Interviewer: What are we starting from?

Designer: A nanobody facing a DUF971 domain-containing protein from Planctomycetota. Every structure and every effect on binding here is computed, not measured.

Interviewer: The target sequence is MVQPTELKLVDPSRLRIAWSDGEIREYSIHELRDRCPCATCRERRTAPPPPPTELPVLSPAETQPLRIVAMEPTGRYAYHIRFSDGHDTGIYTLDLLRELGSLPSEGAQ

The starting nanobody is QVQLVESGGGLVQVGGSLRLSCVVSGSPFRYATVGWYRQAPGKRREMVADIDLFGNPNYAGSVKGRFTISRDNAKKTSYLQMNNVKPEDTGVYYCRLESMGSYWGQGTQVTVSS

Structure prediction before any mutation:
């Protein structure tokens, strides 16, 4: 029933969603990426650190600031989000988006 | 089926201008990043410009100040305005759509002559 009415960037690292009930929430793009609900990301959050088999080497995309490259409605109750690091397996329900993020005044003052 | 069709390529003199268009079908275009890449003979395909779903453009350093990317969501079209072109701008220009997959057009040739 409650649905997003506006999606915009308030700065390169922060997404703002206005909701049909008048609520506005802001999201760090890093928070969205870290909290991806897909099975691989949930497993990574709970797994022990991997053994060191090589120095961490990031792709060129991973060395750049993280961006949202696509954010498509999926059904009536979710968004499918693709990030600039190539990650595109996350289906973010509207309920999850209402749990994440913060009120706009928390980051401004 | 997502399809990208580029147009507007051709011969242009050094210092001149050219406008490329990319029409997208089979995608909810407004929710995706659209961009332009180019490939000169013997070189890797390189990013030229993109514009995200929020309307924010990004440019390669070599084209900043000369090229302008835009999008028209109603027409599902991206434009690349190329001004003050240089010989190094010669190549095949490809439109790319980053939605839930990565999709490419067939390319349009741009040739800068002196």
């Amino acid at each position: 029933m409650v649905q997003p009415t506006e999606l915009k960037l308030v700065d390169p690292s922060r997404l703002r969603i206005a909701w049909s009930d008048g609520e506005i929430r802001e999201y760090s793009i890093h928070e969205l990426r870290d909290r991806c609900p897909c099975a691989t990301c949930r497993e990574r959050r709970t797994a022990p650190p991997p053994p060191p088999t090589e120095l961490p080497v990031l792709s060129p995309a991973e060395t750049q600031p993280l961006r949202i490259v696509a954010m498509e409605p999926t059904g009536r109750y979710a968004y499918h989000i693709r990030f600039s690091d190539g990650h595109d397996t996350g289906i973010y329900t509207l309920d999850l988006l209402r749990e994440l993020g913060s009120l706009p005044s928390e980051g401004a003052q | 089926q997502v399809q990208l069709v580029e147009s507007g390529g051709g011969l242009v003199q050094v210092g001149g201008s050219l406008r490329l268009s990319c029409v997208v079908s089979g995608s909810p275009f407004r929710y995706a990043t659209v961009g332009w890449y180019r490939q000169a003979p013997g070189k890797r395909r390189e990013m030229v410009a993109d514009i995200d779903l929020f309307g924010n453009p990004n440019y390669a350093g070599s084209v900043k100040g000369r090229f302008t990317i835009s999008r028209d969501n109603a027409k599902k079209t991206s434009y690349l305005q190329m001004n003050n072109v240089k010989p190094e701008d010669t190549g095949v220009y490809y439109c790319r759509l980053e939605s839930m997959g990565s999709y490419w057009g067939q390319g349009t040739q741009v040739t800068v002559s002196s």

How does it sit?

Designer: Numbering each chain sequentially, without an antibody scheme, the binder's CDR1 runs along a target strand, with Tyr31 and Thr33 making backbone hydrogen bonds to Met71 and Val69. In CDR2, Leu53 meets the target's Ile68 and Met71, while Phe54 lies against Leu7, Lys8, Leu9 and Leu15. In CDR3, Met100 rests on Ala70, Glu72 and His80, and the target's Arg82 forms a salt bridge with Glu98 and a hydrogen bond with Gly101's backbone.

Interviewer: Each step is compared with the template, the best design so far. What does Thr33Ile do?

Designer: It ranks far lower, and the binder cannot be placed reliably. Threonine hydrogen-bonds to the backbone of the target's Val69. Isoleucine is also branched, but its extra bulk and missing hydroxyl probably disturb that pairing.

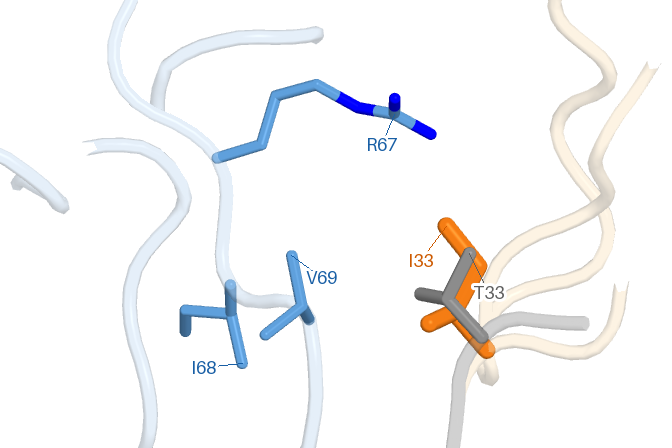
Thr33Ile beside Arg67, Ile68 and Val69, with the old side chain gray, the new one orange and target residues blue. The close-ups each come from a single predicted structure, whose polar contacts are dashed; only those that persist from model to model count as bonds in the text.

Interviewer: And Ser99Arg, in CDR3?

Designer: The ranking hardly moves, so Ser99 stays. Serine only grazes the target, whereas arginine forms a salt bridge with its Glu72. However, the binder's Glu98 loses its bridge to Arg82, which may cancel the gain.

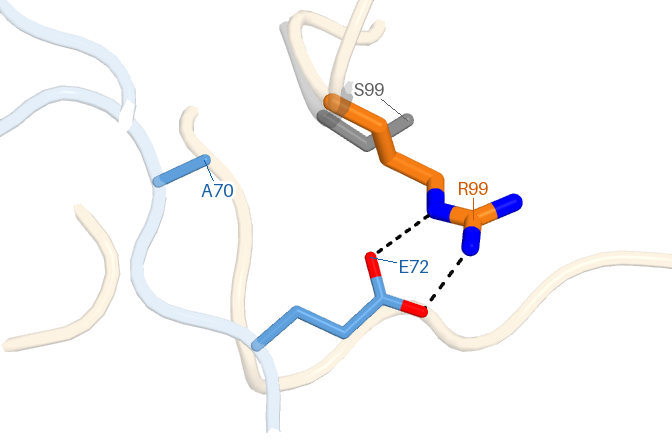
Ser99Arg with the target's Ala70 and Glu72.

Interviewer: What about Tyr31Phe?

Designer: It performs about the same in silico and isn't adopted. Phenylalanine keeps the backbone bond and the contacts with the target's Glu72 and Pro73, and also leans on Met71. Tyrosine's hydroxyl seems dispensable.

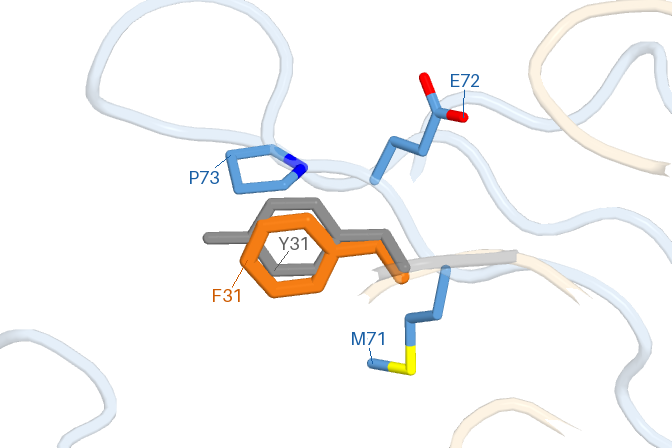
Tyr31Phe with the target's Met71, Glu72 and Pro73.

Interviewer: Suppose Thr33Ile comes with Ser99Trp?

Designer: The pair ranks far lower, with no dependable pose. Thr33Ile does that alone, so we learn only that tryptophan doesn't rescue it.

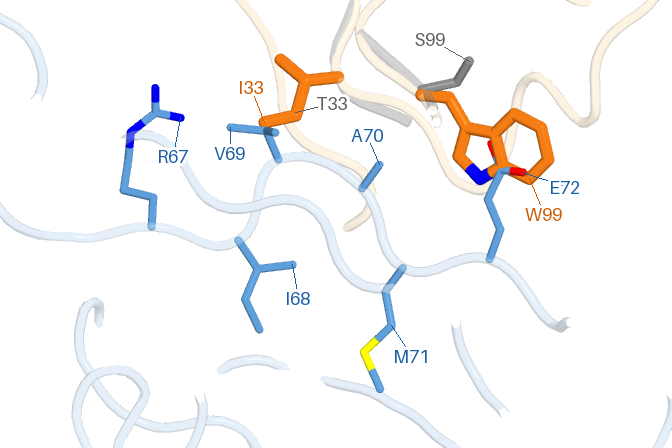
Thr33Ile and Ser99Trp overlaid on the template's pose, near target residues Arg67 to Glu72.

Interviewer: How about Tyr31Trp with Asn56Leu?

Designer: This is predicted to bind more tightly and becomes the template. Tryptophan keeps tyrosine's contacts and extends over the target's Met71 and Tyr79. In CDR2, asparagine merely brushes Leu9, while leucine settles against Leu9 and Pro12. The binder's Pro28 also comes to touch Glu72. Both swaps plausibly bury more nonpolar surface, but this step cannot divide the credit.

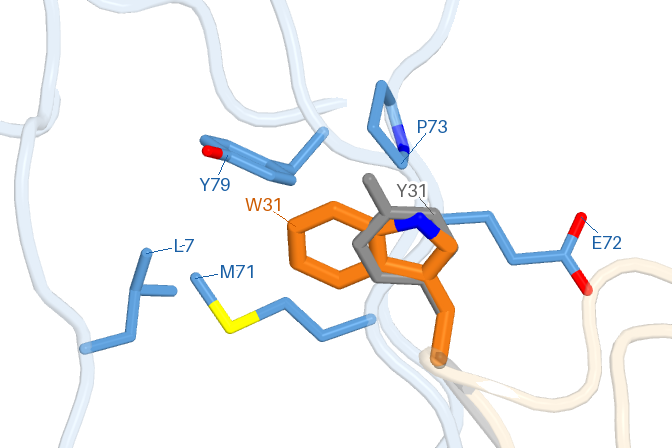
Tyr31Trp with the target's Met71, Glu72, Pro73 and Tyr79.

Interviewer: Next, Asp50Arg with Met100Asn?

Designer: The modelled interaction gets weaker. Aspartate, in CDR2, scarcely reaches the target's Arg67, and arginine presses a like charge against it. Asn100 replaces methionine's packing with hydrogen bonds to Glu72 and His80, and the Glu98 bridge disappears. Either swap could be responsible.

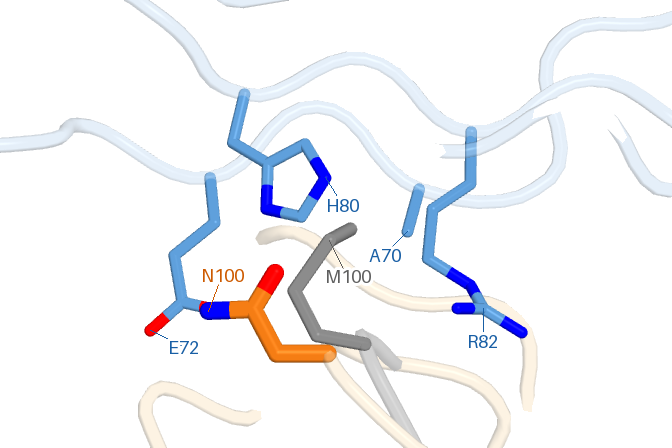
Met100Asn with the target's Ala70, Glu72, His80 and Arg82.

Interviewer: What happens with Leu56Ile?

Designer: It underperforms in silico. Isoleucine loses the target's Pro12 and only skims Leu9. It is just as hydrophobic but branches closer to the backbone, so shape appears to matter.

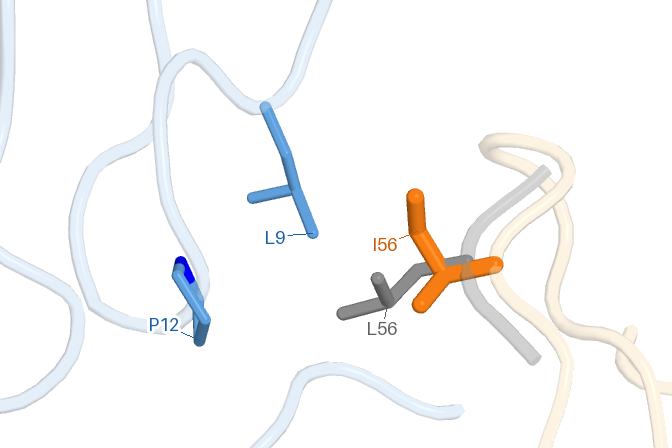
Leu56Ile with the target's Leu9 and Pro12.

Interviewer: And Ser99Lys?

Designer: It ranks lower. Lysine keeps the backbone bond that serine makes to the target's Arg82 in this template and adds a salt bridge to Glu72, but the binder's Pro28 loses Glu72. As with arginine, the new bridge comes with a loss elsewhere.

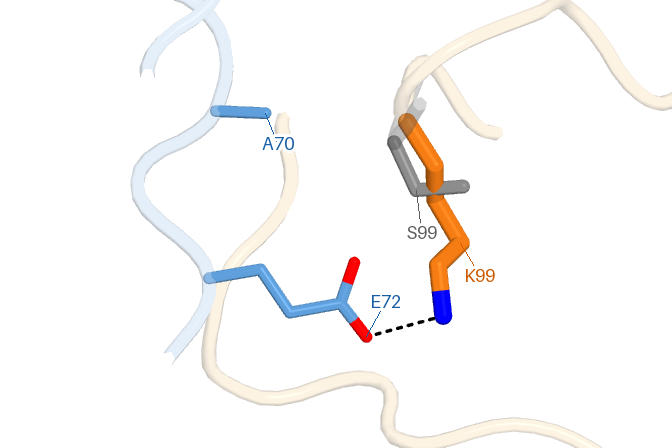
Ser99Lys with the target's Ala70 and Glu72.

Interviewer: What does Pro28Leu do in CDR1?

Designer: The modelled interaction gets stronger, making this the template. Leucine lies against the target's Glu72, as proline does. The differences appear in CDR3, where Ser99 now hydrogen-bonds to Glu72, and Met100 gives up Ala70 but gains a backbone bond to Arg82. Removing proline's rigid ring may let the loops settle differently.

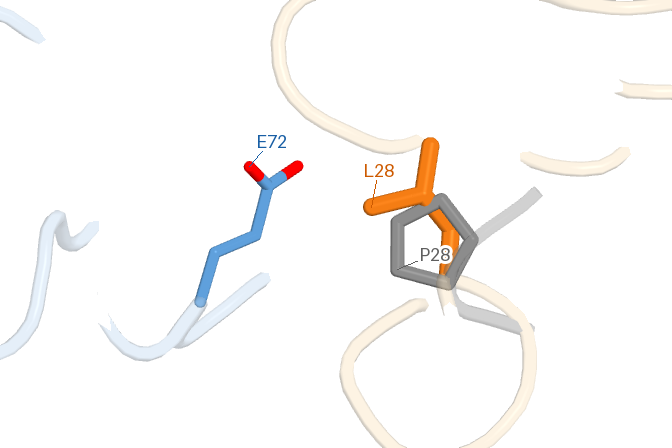
Pro28Leu with the target's Glu72.

Interviewer: What about Met100Lys?

Designer: Predicted binding is much weaker. Methionine lies across the target's Glu72, His80 and Arg82. Lysine makes only backbone bonds, to Glu72 and Arg82, and the Glu98 bridge breaks. A positive charge probably sits poorly beside Arg82, where an uncharged chain fits.

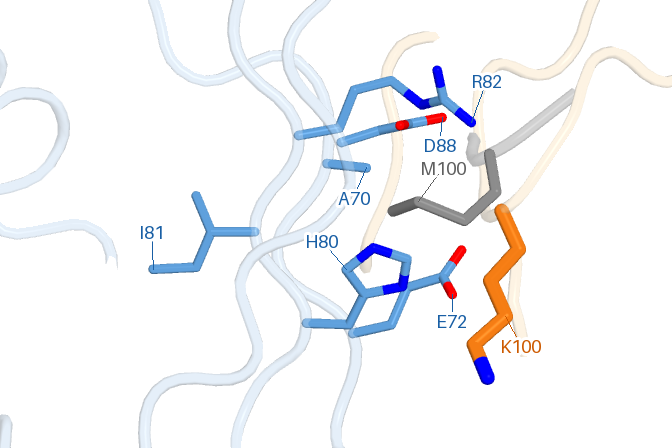
Met100Lys with the target's Glu72, His80 and Arg82.

Interviewer: And Trp31Val together with Ala32Leu?

Designer: They rank far lower, leaving no trustworthy pose. Valine removes the ring covering the target's Pro73 and Tyr79, while leucine adds bulk where alanine just skirts Val69 and Ala70. Either could upset CDR1's pairing with the strand.

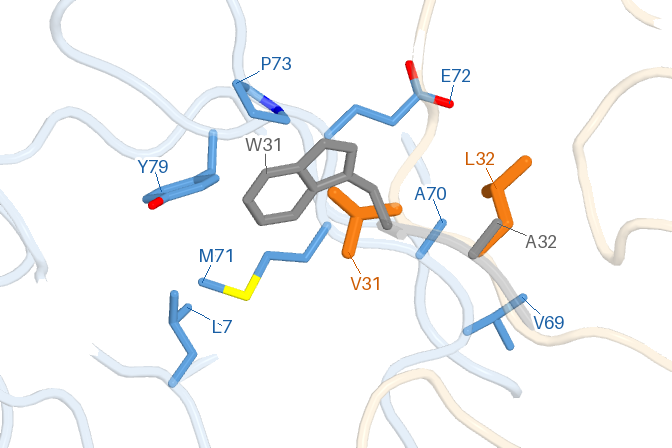
Trp31Val and Ala32Leu overlaid on the template's pose, near the target's Val69 to Pro73 and Tyr79.

Interviewer: How does Ser99Asn fare?

Designer: It underperforms in silico. Asparagine preserves serine's hydrogen bond to the target's Glu72 and adds a backbone bond to Arg82, so the contacts don't explain the drop.

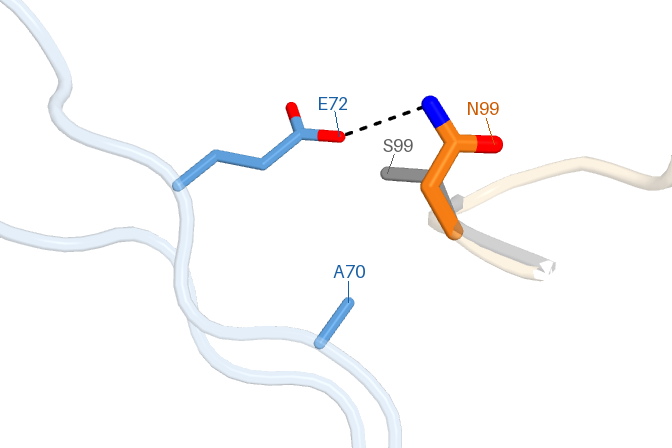
Ser99Asn with the target's Ala70 and Glu72.

Interviewer: And Trp31Arg?

Designer: The modelled interaction gets much weaker. The backbone bond to the target's Met71 survives, but of tryptophan's packing against Met71, Glu72, Pro73 and Tyr79, only Pro73 remains. The binder's Leu53 picks up Ile68 and Met71 without making up the loss. This largely nonpolar patch seems to prefer a broad ring.

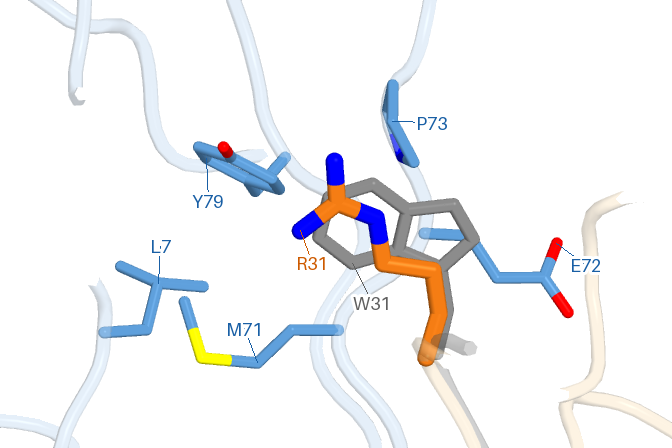
Trp31Arg with the target's Met71, Glu72, Pro73 and Tyr79.

Interviewer: What about Ser99Glu?

Designer: It ranks far lower. Despite a backbone bond to the target's Arg82, it replaces serine's hydrogen bond to Glu72 with a nearby negative charge. Repulsion may shift CDR3, since Glu98 loses contact with Val69, and Met100 with Glu72.

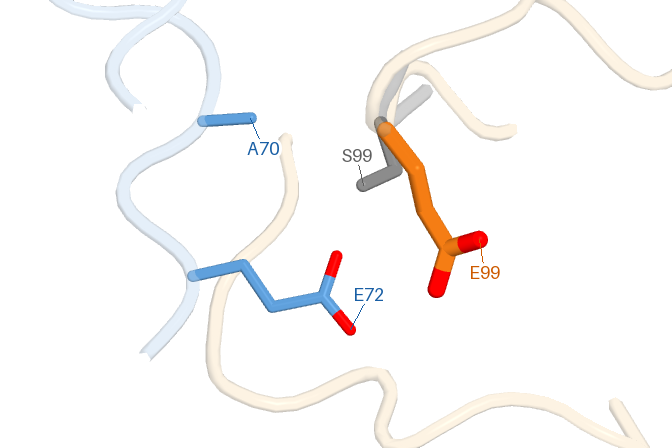
Ser99Glu with the target's Ala70 and Glu72.

Interviewer: Now Leu28Ala with Gly101Arg?

Designer: The ranking is essentially unchanged, and the template stands. Alanine gives up most of leucine's contact with the target's Glu72. Arginine, like glycine, only brushes Arg82, and the binder's Met100 regains Ala70. Both swaps could be neutral, or they could offset each other.

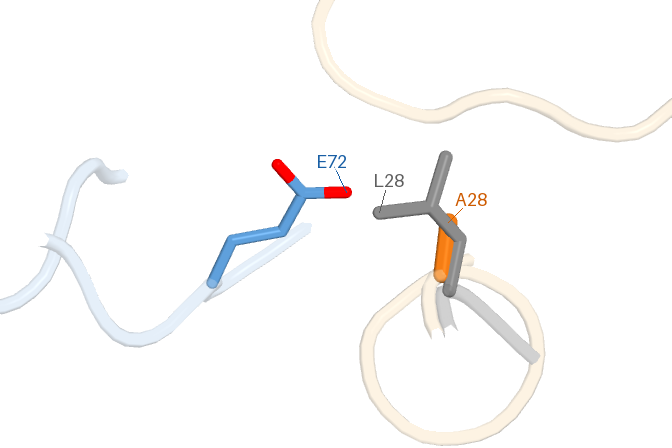
Leu28Ala with the target's Glu72.

Interviewer: What does Ser99Tyr do?

Designer: It underperforms heavily in silico, with no settled pose. Where serine bonds to the target's Glu72, a rigid ring may lack the room that a flexible arginine can find.

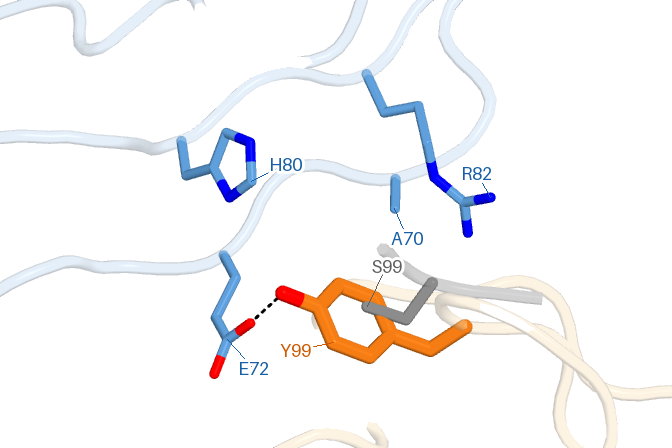
Ser99Tyr with the target's Ala70, Glu72, His80 and Arg82.

Interviewer: And Trp31Tyr with Met100Leu?

Designer: The pair is predicted to bind much more weakly. Tyrosine keeps the backbone bond but loses packing against the target's Met71 and Tyr79. Leucine retains Glu72 and His80 and adds a backbone bond to Glu72, but lets go of Arg82. The binder's Leu28 also loses Glu72. Both sites shed packing, so neither takes sole blame.

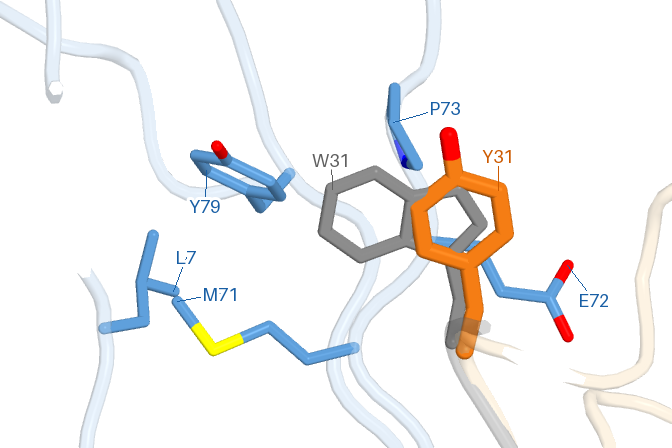
Trp31Tyr with the target's Met71, Glu72, Pro73 and Tyr79.

Interviewer: What about Gly101Arg alone?

Designer: It ranks higher and becomes the template. The contacts don't say why: glycine grazes the target's Arg82, arginine touches nothing consistently, and Met100 loses its backbone bond to Arg82. Replacing glycine might steady CDR3. The result also suggests that Leu28Ala cancels this benefit when the two are paired.

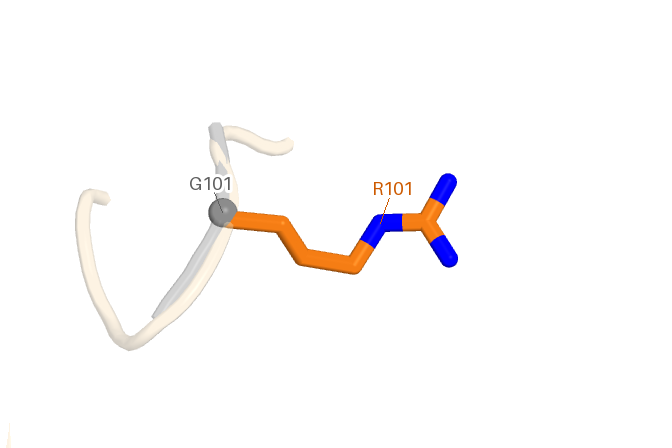
Gly101Arg, with no target residue close enough to draw.

Interviewer: And Trp31Met?

Designer: It ranks far lower, and no reliable pose emerges. Methionine is hydrophobic, but presumably cannot reproduce tryptophan's flat surface against the target's Met71, Pro73 and Tyr79.

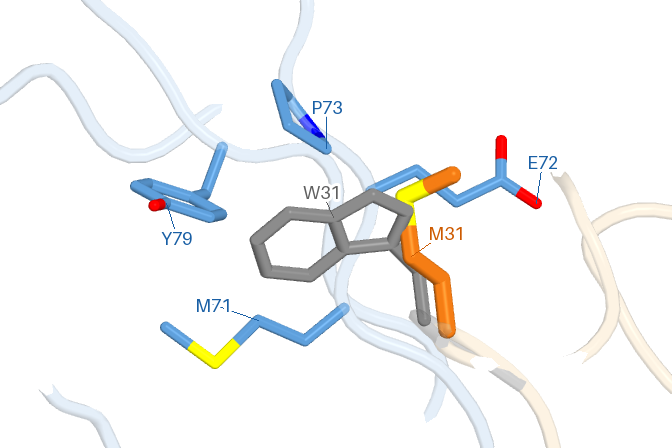
Trp31Met with the target's Met71, Glu72, Pro73 and Tyr79.

Interviewer: Which design comes out best overall?

Designer: The one carrying Pro28Leu, Tyr31Trp, Asn56Leu and Gly101Arg. It ranks far higher than the start, with a confidently predicted interface.

Its sequence is QVQLVESGGGLVQVGGSLRLSCVVSGSLFRWATVGWYRQAPGKRREMVADIDLFGLPNYAGSVKGRFTISRDNAKKTSYLQMNNVKPEDTGVYYCRLESMRSYWGQGTQVTVSS

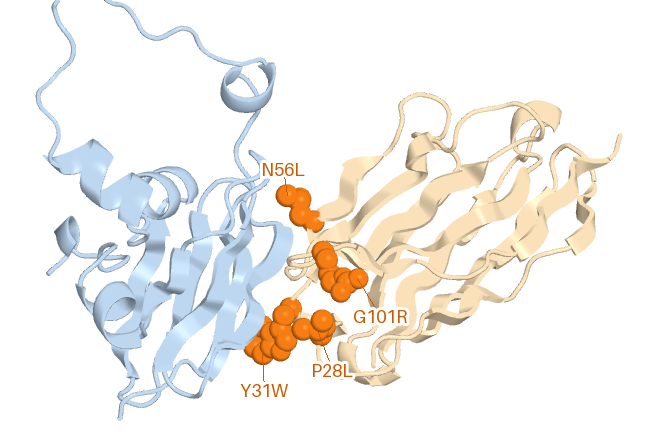
The final complex, with the target pale blue, the binder pale orange and side chains that differ from the start as orange spheres.

Interviewer: So what does this target want from a binder?

Designer: The predictions favor CDR1 paired with the target's Val69 and Met71, with threonine's hydroxyl at binder position 33 and a large aromatic at 31, where tryptophan reaches Pro73 and Tyr79. They favor Leu28 beside the target's Glu72, and nonpolar CDR2 side chains: Leu53 at Ile68, Phe54 on the patch around Leu7 and Leu15, and Leu56 against Leu9 and Pro12. In CDR3, they favor Glu98 bridging to Arg82, Ser99 bonding to Glu72, Met100 lying across His80 and its neighbours, and arginine over glycine at 101.

They disfavor isoleucine at 33 or 56, losing the ring at 31, lysine at 100, and glutamate or tyrosine at 99. Adding a salt bridge to the target's Glu72 from position 99 brings no predicted gain.